# A nanobody against an NADP⁺-dependent hydrogen dehydrogenase

A tyrosine on one of the target's strands marked this binding site, with a glycine-rich helix end beside it and acidic side chains around the rim. The target was a hydrogen dehydrogenase (NADP⁺) from an Erysipelotrichaceae bacterium, possibly a single domain of it, and the binder was a 120-residue nanobody. All structures and binding effects described here were computed rather than measured.

Target sequence: MRDSDKDYRVVVGMATCGIAAGARPVLNRLVEETSKNNYSCVVTQTGCIGLCVYEPIVEVFDKDGNKATYVHVDPEKAAVILRRHIGNGEIVEEYTIDSMKK

Starting nanobody: QVQLVESGGGLVQAGGSLRLSCAASGSISSFNYMGWYRQAPGKQREVVATSSRSGNAYYADSVKGRFTISRDNDKNTVDLQMNNLKPEDTADYYCRAVVYISDYSREEYWGQGTQVTVSS

This is the structural model for those sequences.
């Protein structure tokens, strides 16, 4: 179920490894902050993203096909992602999977 | 190459109004975000207001209700209407524009700044 009027889709990986790594509190914080601050995004969950060593994983998509993959996300980082990426257009590079590959 | 040129700054008395304008020139036809930041002497630069390409606006708490951001995507401009100005709004104001390249890899551009001074 999607809200096509929103600018972003925020997806939390909720496979078994994600849940064990703490994805539920992350999902809950994303929903809470989105509602409280009226961010232009839909928060959803998905199954296995295939990157279990990086859980909890949060992916941010827009309508142009851009994707950012945030890793080792906790509830406080989730709030920062919403404010900086979706509010201010400032990708949180230090939380991205690409920052870990260096 | 992209250049951002700010205009509209100046000296105004408290309670007054100013309108800042930023025009982007160059090869980029659409920015994912355009916005305004400010820096007072001795302080860190801070966000004032941003506008996504779809028109969703976000404001710092200190300016909500007094400032309005607007953009014209066809002209690649972003304006900041500043009403009920206070001395604490005194700062250099910078325009910022962002384009996403691939998976939020981005190019960001900053203007040279325009000074706003609000006297009491």
């Amino acid at each position: 179920m999607r809200d096509s009027d929103k600018d972003y889709r925020v997806v939390v990986g909720m496979a078994t490894c994600g849940i064990a790594a703490g994805a539920r509190p992350v999902l809950n914080r994303l929903v809470e902050e989105t509602s409280k601050n009226n961010y232009s995004c839909v928060v959803t969950q998905t199954g296995c993203i295939g990157l279990c060593v990086y859980e909890p994983i949060v992916e941010v998509f827009d309508k142009d096909g851009n994707k950012a993959t945030y890793v080792h996300v906790d509830p406080e980082k989730a709030a920062v992602i919403l404010r900086r990426h979706i509010g201010n257009g400032e990708i949180v590079e230090e939380y991205t999977i690409d920052s870990m590959k260096k | 190459q992209v250049q951002l040129v700010e205009s509209g700054g100046g000296l105004v008395q408290a309670g007054g109004s100013l309108r800042l304008s930023c025009a982007a020139s160059g090869s980029i036809s659409s920015f994912n975000y355009m916005g305004w930041y400010r820096q007072a002497p001795g302080k860190q630069r801070e966000v004032v207001a941003t506008s996504s390409r779809s028109g969703n606006a976000y404001y710092a708490d200190s300016v909500k209700g007094r400032f309005t951001i607007s953009r014209d995507n066809d002209k690649n401009t972003v304006d900041l209407q500043m009403n009920n100005l206070k001395p604490e709004d005194t700062a250099d104001y910078y325009c910022r524009a962002v384009v996403y390249i691939s998976d939020y890899s981005r190019e960001e551009y900053w203007g040279q700044g325009t000074q706003v001074t609000v006297s009491s």

Residues are numbered sequentially along each chain, without an antibody numbering scheme. Every mutation was in the binder, and each mutant was compared with the baseline, the best design up to that point.

## Around the target's Tyr8 and helix end

After Tyr33→Arg, the binder showed a large loss in predicted affinity. In CDR1, Tyr33 had hydrogen-bonded to the target's Tyr8 and Ile86 backbone while resting against Tyr8, Asn88 and Gly89. The mutant could not be placed reliably, suggesting that a long, flexible cation was a poor substitute for a ring here.

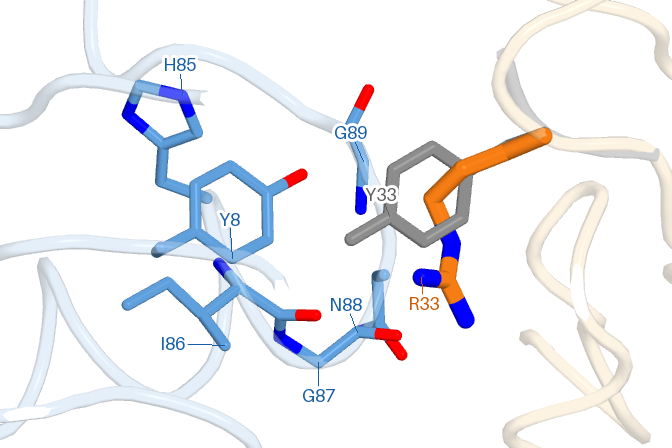
Tyr33→Arg laid onto the earlier pose near target Tyr8 and His85 to Gly89, with the old side chain gray, the new one orange and target residues blue. In every panel, a dashed line is a polar contact in that particular model; some don't hold up in repeat predictions, and the text doesn't count them.

Tyr33→His/Ser52→Thr was expected to strengthen the complex, and it became the baseline. His33 kept the tyrosine's contacts and added hydrogen bonds to the target's backbone at Gly87 and Gly89, plausibly because the smaller ring fitted the helix end better. In CDR2, Thr52 kept the hydrogen bond to target Asp7 and also packed against it. This mutant alone could not divide the credit.

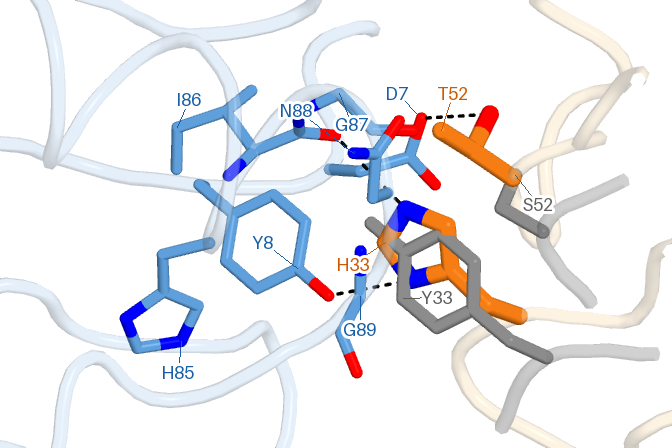
Tyr33→His/Ser52→Thr beside target Asp7, Tyr8 and His85 to Gly89.

Introducing Val98→Asn left predicted binding about the same, and it was not kept. In CDR3, the valine had only grazed target Gly89, whereas asparagine hydrogen-bonded to its backbone. The binder's Tyr100 lost its own bond to that backbone, so one interaction may simply have replaced another.

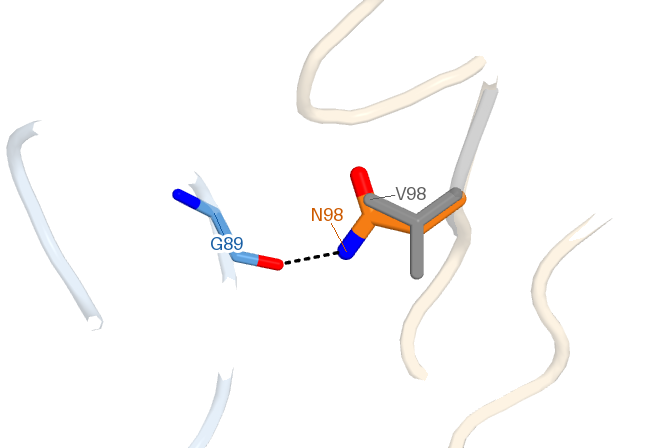
Val98→Asn beside target Gly89.

Carrying His33→Tyr/Asn56→Leu, the binder was predicted to be far weaker. His33 had engaged the target's Tyr8 and helix end, and Asn56 in CDR2 had lain against target Ser40. No trustworthy pose emerged to show which mutation did the damage.

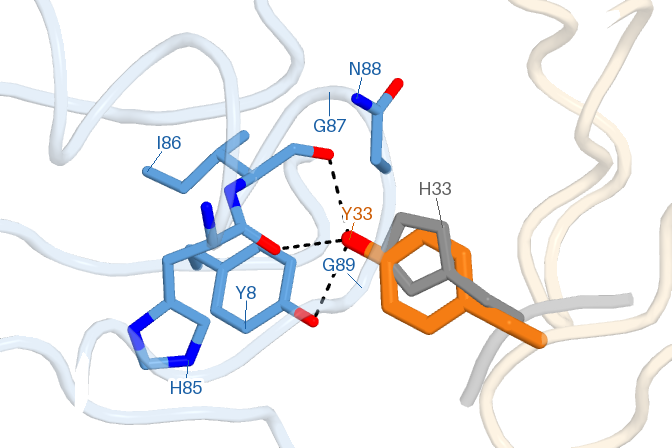
His33→Tyr, one of the two mutations, near target Tyr8 and His85 to Gly89.

Next came Tyr58→Gln, which helped predicted binding and was carried forward. This CDR2 position still packed against target Tyr39 and Gly87, but its hydrogen bond moved from the backbone of Ser40 to that of Asn37. A flexible amide may have suited this exposed backbone better than a rigid phenol.

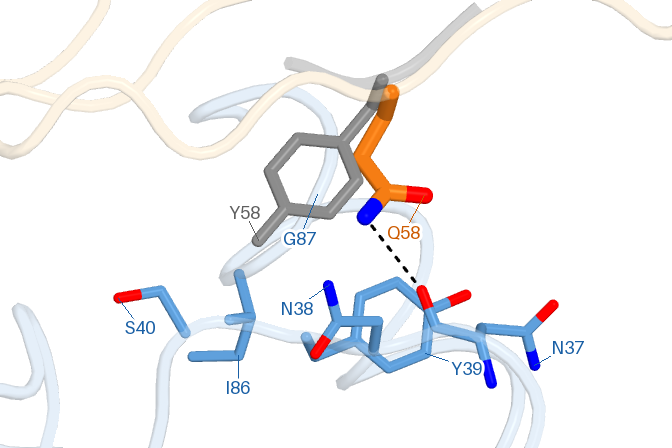
Tyr58→Gln beside target Asn37 to Ser40, Ile86 and Gly87.

After His33→Tyr alone, computed affinity fell steeply. Tyrosine still met target Tyr8 and bonded to the backbone of His85 and Ile86, but it lacked histidine's bonds to Gly87 and Gly89. The binder's Arg96 also lost its bond to Gly89. This reversal isolated the value of His33, which seemed to lie in how it met the helix end.

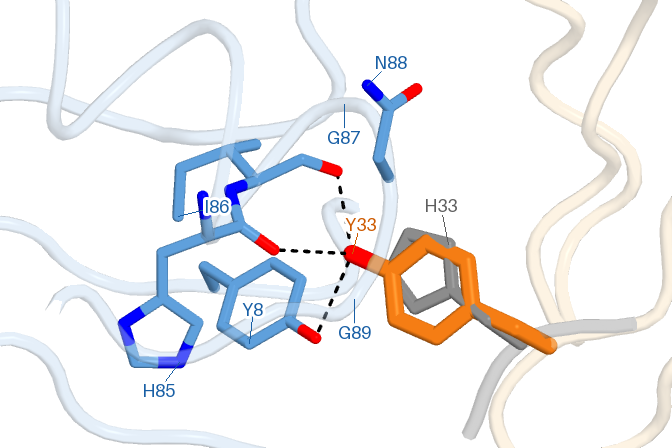
His33→Tyr against target Tyr8 and His85 to Gly89.

## CDR3 and the surface around the target's Ile91

Tyr100→Arg was expected to strengthen the complex, and it joined the baseline. Tyrosine had touched target Tyr8, Asn66, Gly89 and Ile91, whereas arginine only packed against Asn66. However, the binder's neighboring Ile101 now settled onto target His85, Gly89 and Glu90, while Asp103 and Tyr104 gave up contacts with target Lys67 and Ala68. The gain may therefore have come from a rearranged loop, perhaps helped by positive charge near an acidic surface.

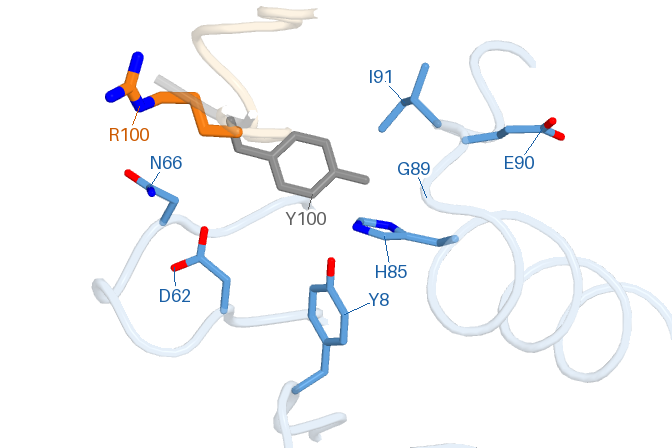
Tyr100→Arg among target Tyr8, Asp62, Asn66, His85 and Gly89 to Ile91.

Introducing Arg106→Met left modelled binding essentially intact, and the baseline stood. Arginine had lain against target Ile91 and formed salt bridges with Glu93 and Asp98. Methionine gave up the bridges but packed on both Ile91 and Gly89, and the binder's Arg100 gained a salt bridge to target Asp62. These gains may have offset the losses, which included hydrogen bonds from the binder's Asn32, His33 and Tyr37.

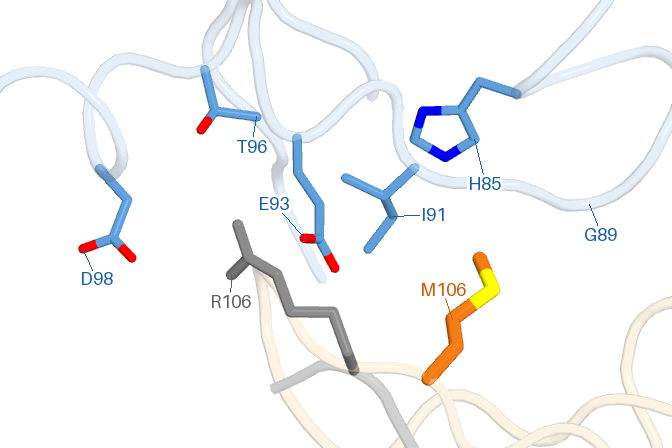
Arg106→Met near target Gly89, Ile91, Glu93 and Asp98.

## The acidic rim on either side

Carrying Thr52→Lys, the binder was probably far weaker, going by the prediction. Threonine had both bonded to and packed against target Asp7. Lysine might look like a natural partner for an aspartate, but it made no lasting contact and the binder adopted a different pose. The position apparently needed a short side chain.

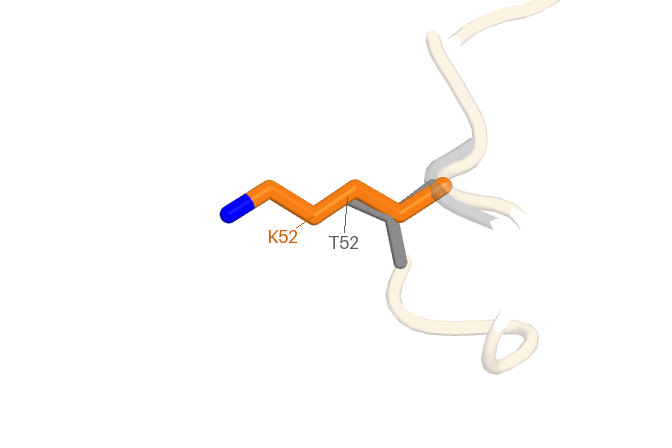
Thr52→Lys with the old binder laid onto the new pose, where no target residue is close enough to be drawn.

Then came Arg106→Ser, which hurt predicted binding badly. Serine touched target Ile91 and bonded to its backbone, but the salt bridges to Glu93 and Asp98 disappeared, as did hydrogen bonds from the binder's Asn32, His33 and Tyr37. Methionine had tolerated those same losses, so the likelier difference was serine's lack of a long side chain to cover the surface around Ile91.

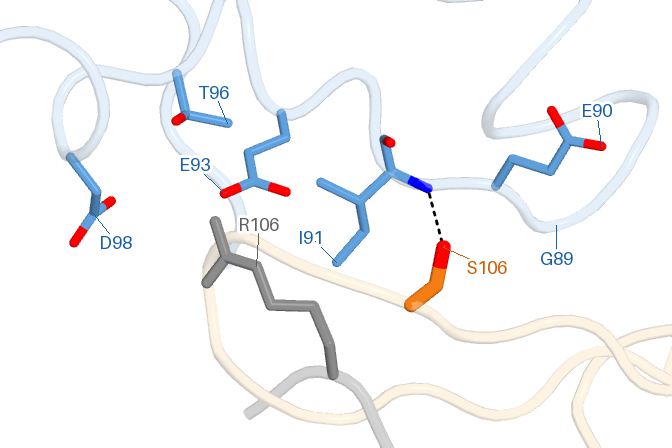
Arg106→Ser near target Gly89 to Ile91, Glu93 and Asp98.

After Arg53→Lys, predicted affinity was on a par with the baseline, which stayed in place. The CDR2 arginine had formed a salt bridge with target Asp64, while lysine merely brushed Asp7. That particular bridge seemed dispensable, at least while the positive charge remained.

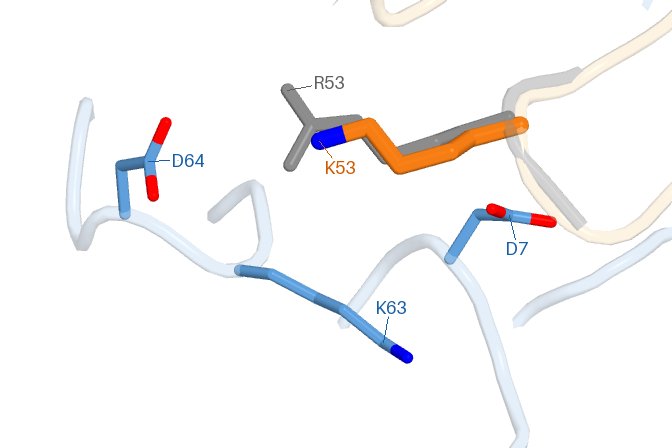
Arg53→Lys near target Asp7, Lys63 and Asp64.

Asn32→Ser was expected to leave the complex about as stable, and it was not adopted. The CDR1 asparagine had hydrogen-bonded to target Asp62, whereas serine made only a glancing contact with Tyr8. The binder's His33 also lost its bonds to Tyr8 and Gly87. The contacts did not explain why these losses cost so little.

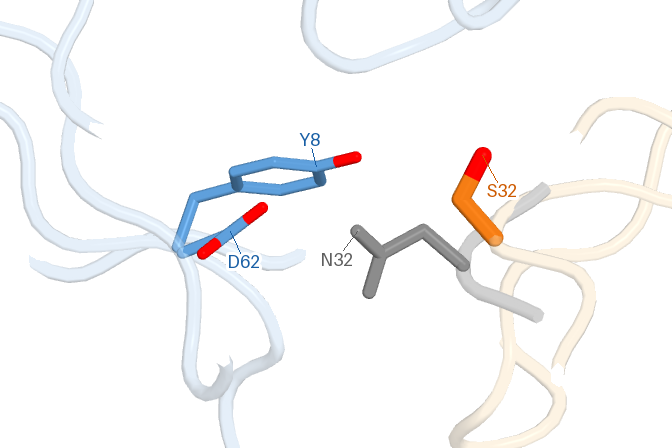
Asn32→Ser near target Tyr8 and Asp62.

## The target's strand at Asn66 and its helix end

Introducing Ser102→Pro lowered predicted binding. Serine had packed against target Asn66, but proline touched that strand only lightly. The binder's Ile101 lost contact with target Glu90 and Ile91, Arg106 lost its bridge to target Asp98, and Asp103 moved close to that like charge. Proline restricts the backbone, and it probably bent CDR3 away from its favored path.

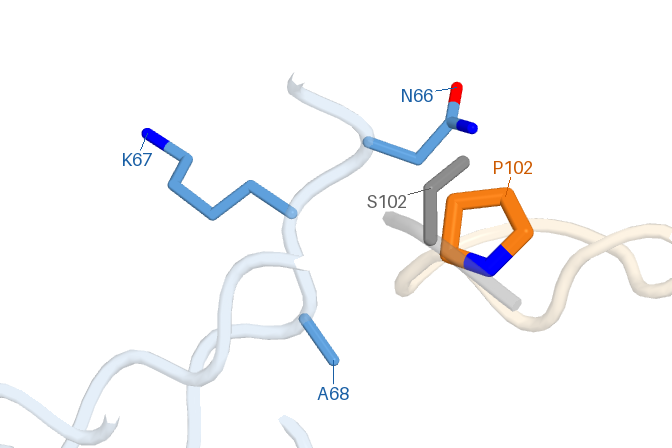
Ser102→Pro beside target Asn66, Lys67 and Ala68.

Carrying Thr50→Ile/Arg53→Lys, the binder was predicted to be much weaker, and its placement became uncertain. Thr50 in CDR2 had hydrogen-bonded to the target's Gly87 backbone and to Asn88, which it also packed against, while Arg53 had paired with Asp64. Since Lys53 alone had been tolerated, suspicion fell on Ile50, which was bulkier than threonine and had no hydroxyl to offer.

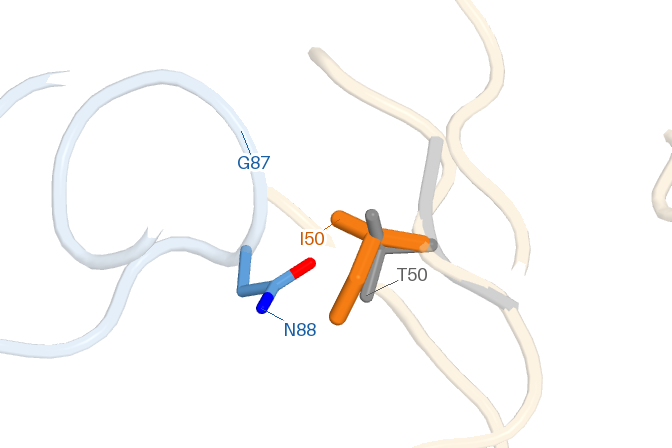
Thr50→Ile, one of the two mutations, laid onto the earlier pose beside target Gly87 and Asn88.

## Across the three binding loops

Asn56→Ala hurt binding in the model. Asparagine had bonded to the backbone of target Asn38 and rested on Ser40, whereas alanine scarcely reached Ser40 or Asp7. Other contacts shifted in both directions, but the simplest reading was that the amide helped hold CDR2 against this target loop.

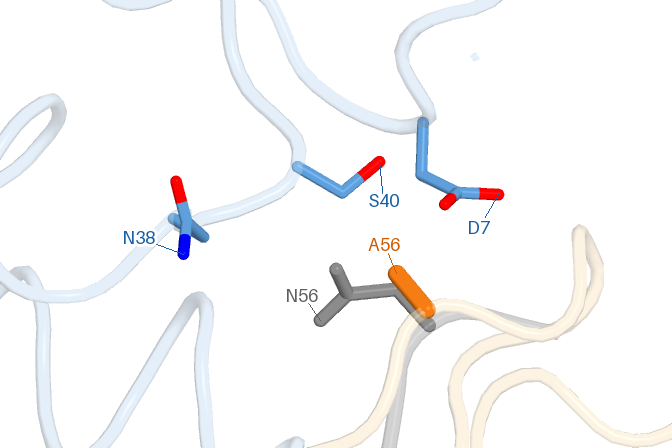
Asn56→Ala near target Asp7, Asn38 and Ser40.

After His33→Tyr/Gln58→Tyr, the binder showed a loss in predicted affinity. Tyr33 again lacked the bonds to target Gly87 and Gly89, and Tyr58 exchanged the backbone bond at Asn37 for one at Ser40. Both reversals undid earlier changes, yet the penalty was milder than for His33→Tyr alone on the previous baseline, a difference the contacts did not account for.

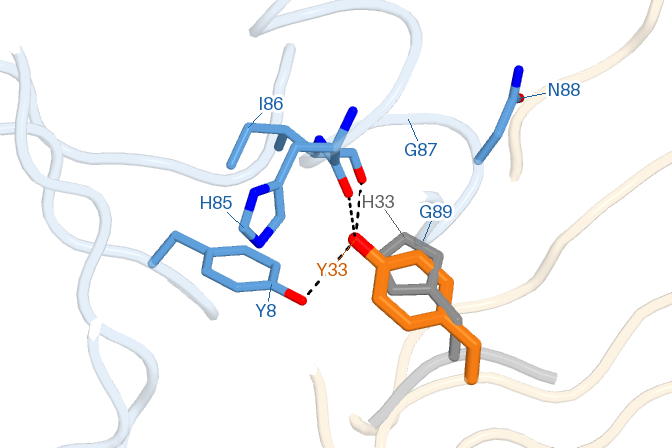
His33→Tyr, one of the two mutations, against target Tyr8 and His85 to Gly89.

Arg53→Gly/Asn56→Asp was expected to weaken the complex severely. The salt bridge to target Asp64 and the contacts with Asn38 and Ser40 vanished, and the binder took up another pose. Removing a positive charge and adding a negative one near the target's Asp7 and Asp64 was plausibly unfavorable, though neither mutation could be blamed individually.

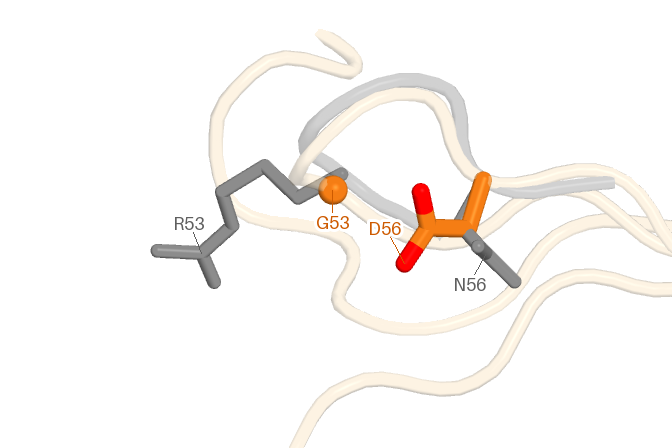
Arg53→Gly/Asn56→Asp with the old binder laid onto the new pose, where no target residue is close enough to be drawn.

Introducing His33→Tyr alone, now with Arg100 present, lowered predicted binding sharply. Tyrosine once more bonded to the target's backbone at His85 and Ile86 while missing Gly87 and Gly89, and the binder's Arg106 lost its bridge to target Asp98. The preference for histidine had thus survived the change in CDR3.

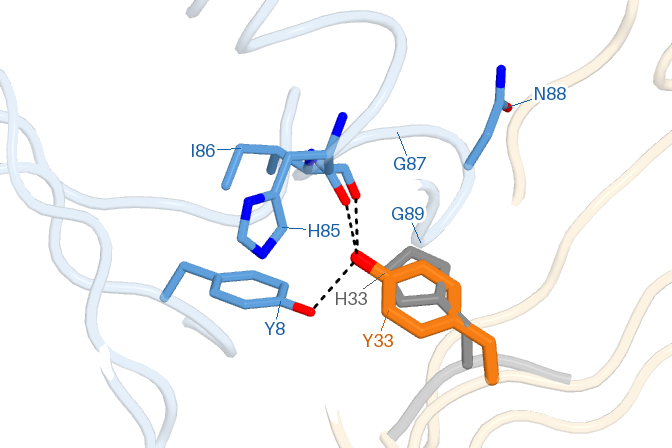
His33→Tyr beside target Tyr8 and His85 to Gly89.

Carrying Asp103→Tyr, the binder was predicted to be weaker than the baseline. Asp103 had paired backbone to backbone with target Lys67, packed on Ala68 and Thr69, and hydrogen-bonded to both the side chain and backbone of Thr69. Tyrosine abandoned that strand and lay against target Asp98 instead. The large ring probably could not fit where a short acceptor had pinned the loop.

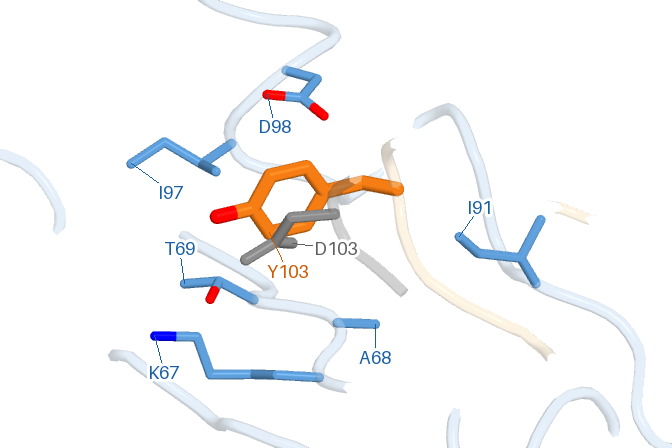
Asp103→Tyr near target Lys67 to Thr69, Ile91, Ile97 and Asp98.

## What this target wants from a binder

The best design overall carried Tyr33→His/Ser52→Thr/Tyr58→Gln/Tyr100→Arg. It was predicted to bind far better than the starting nanobody, with a confidently modelled interface.

Final nanobody: QVQLVESGGGLVQAGGSLRLSCAASGSISSFNHMGWYRQAPGKQREVVATSTRSGNAQYADSVKGRFTISRDNDKNTVDLQMNNLKPEDTADYYCRAVVRISDYSREEYWGQGTQVTVSS

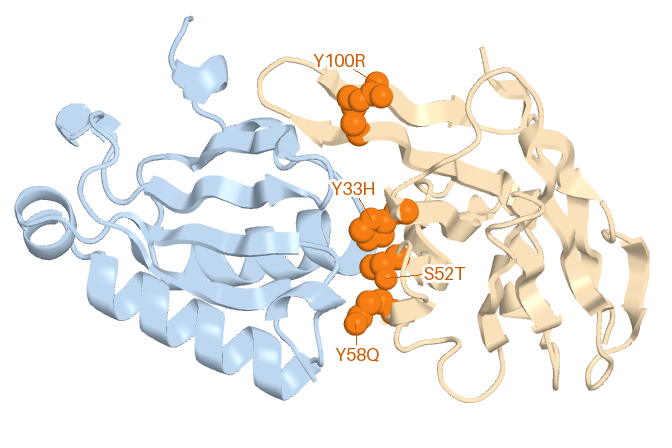
The whole final complex, with the target pale blue, the binder pale orange and the side chains that differ from the start as orange spheres.

The predictions favored compact polar side chains facing the target's exposed backbone. The clearest case was the binder's His33, packed against target Tyr8 and bonded to Ile86, Gly87 and Gly89, with Thr50 and Arg96 engaging the same helix end. In CDR2, they favored a short hydroxyl side chain at 52 for target Asp7, and amides at 56 and 58 for the backbone of Asn38 and Asn37.

In CDR3, they favored Arg100, with Ile101 covering the target from Gly89 to Ile91, and Ser102 and Asp103 following the strand from Asn66 to Thr69. Position 106 appeared to need a long side chain against target Ile91, either arginine or methionine. Binder positions 32, 53 and 98 each tolerated the modest single change tried.

The predictions argued against tyrosine or arginine at 33, lysine at 52, alanine at 56, proline at 102, tyrosine at 103 and serine at 106. Paired mutations also cast doubt on isoleucine at 50 and on making CDR2 more negative. Although the target's rim was acidic, added positive charge was favored only where the side chain also seemed to fit.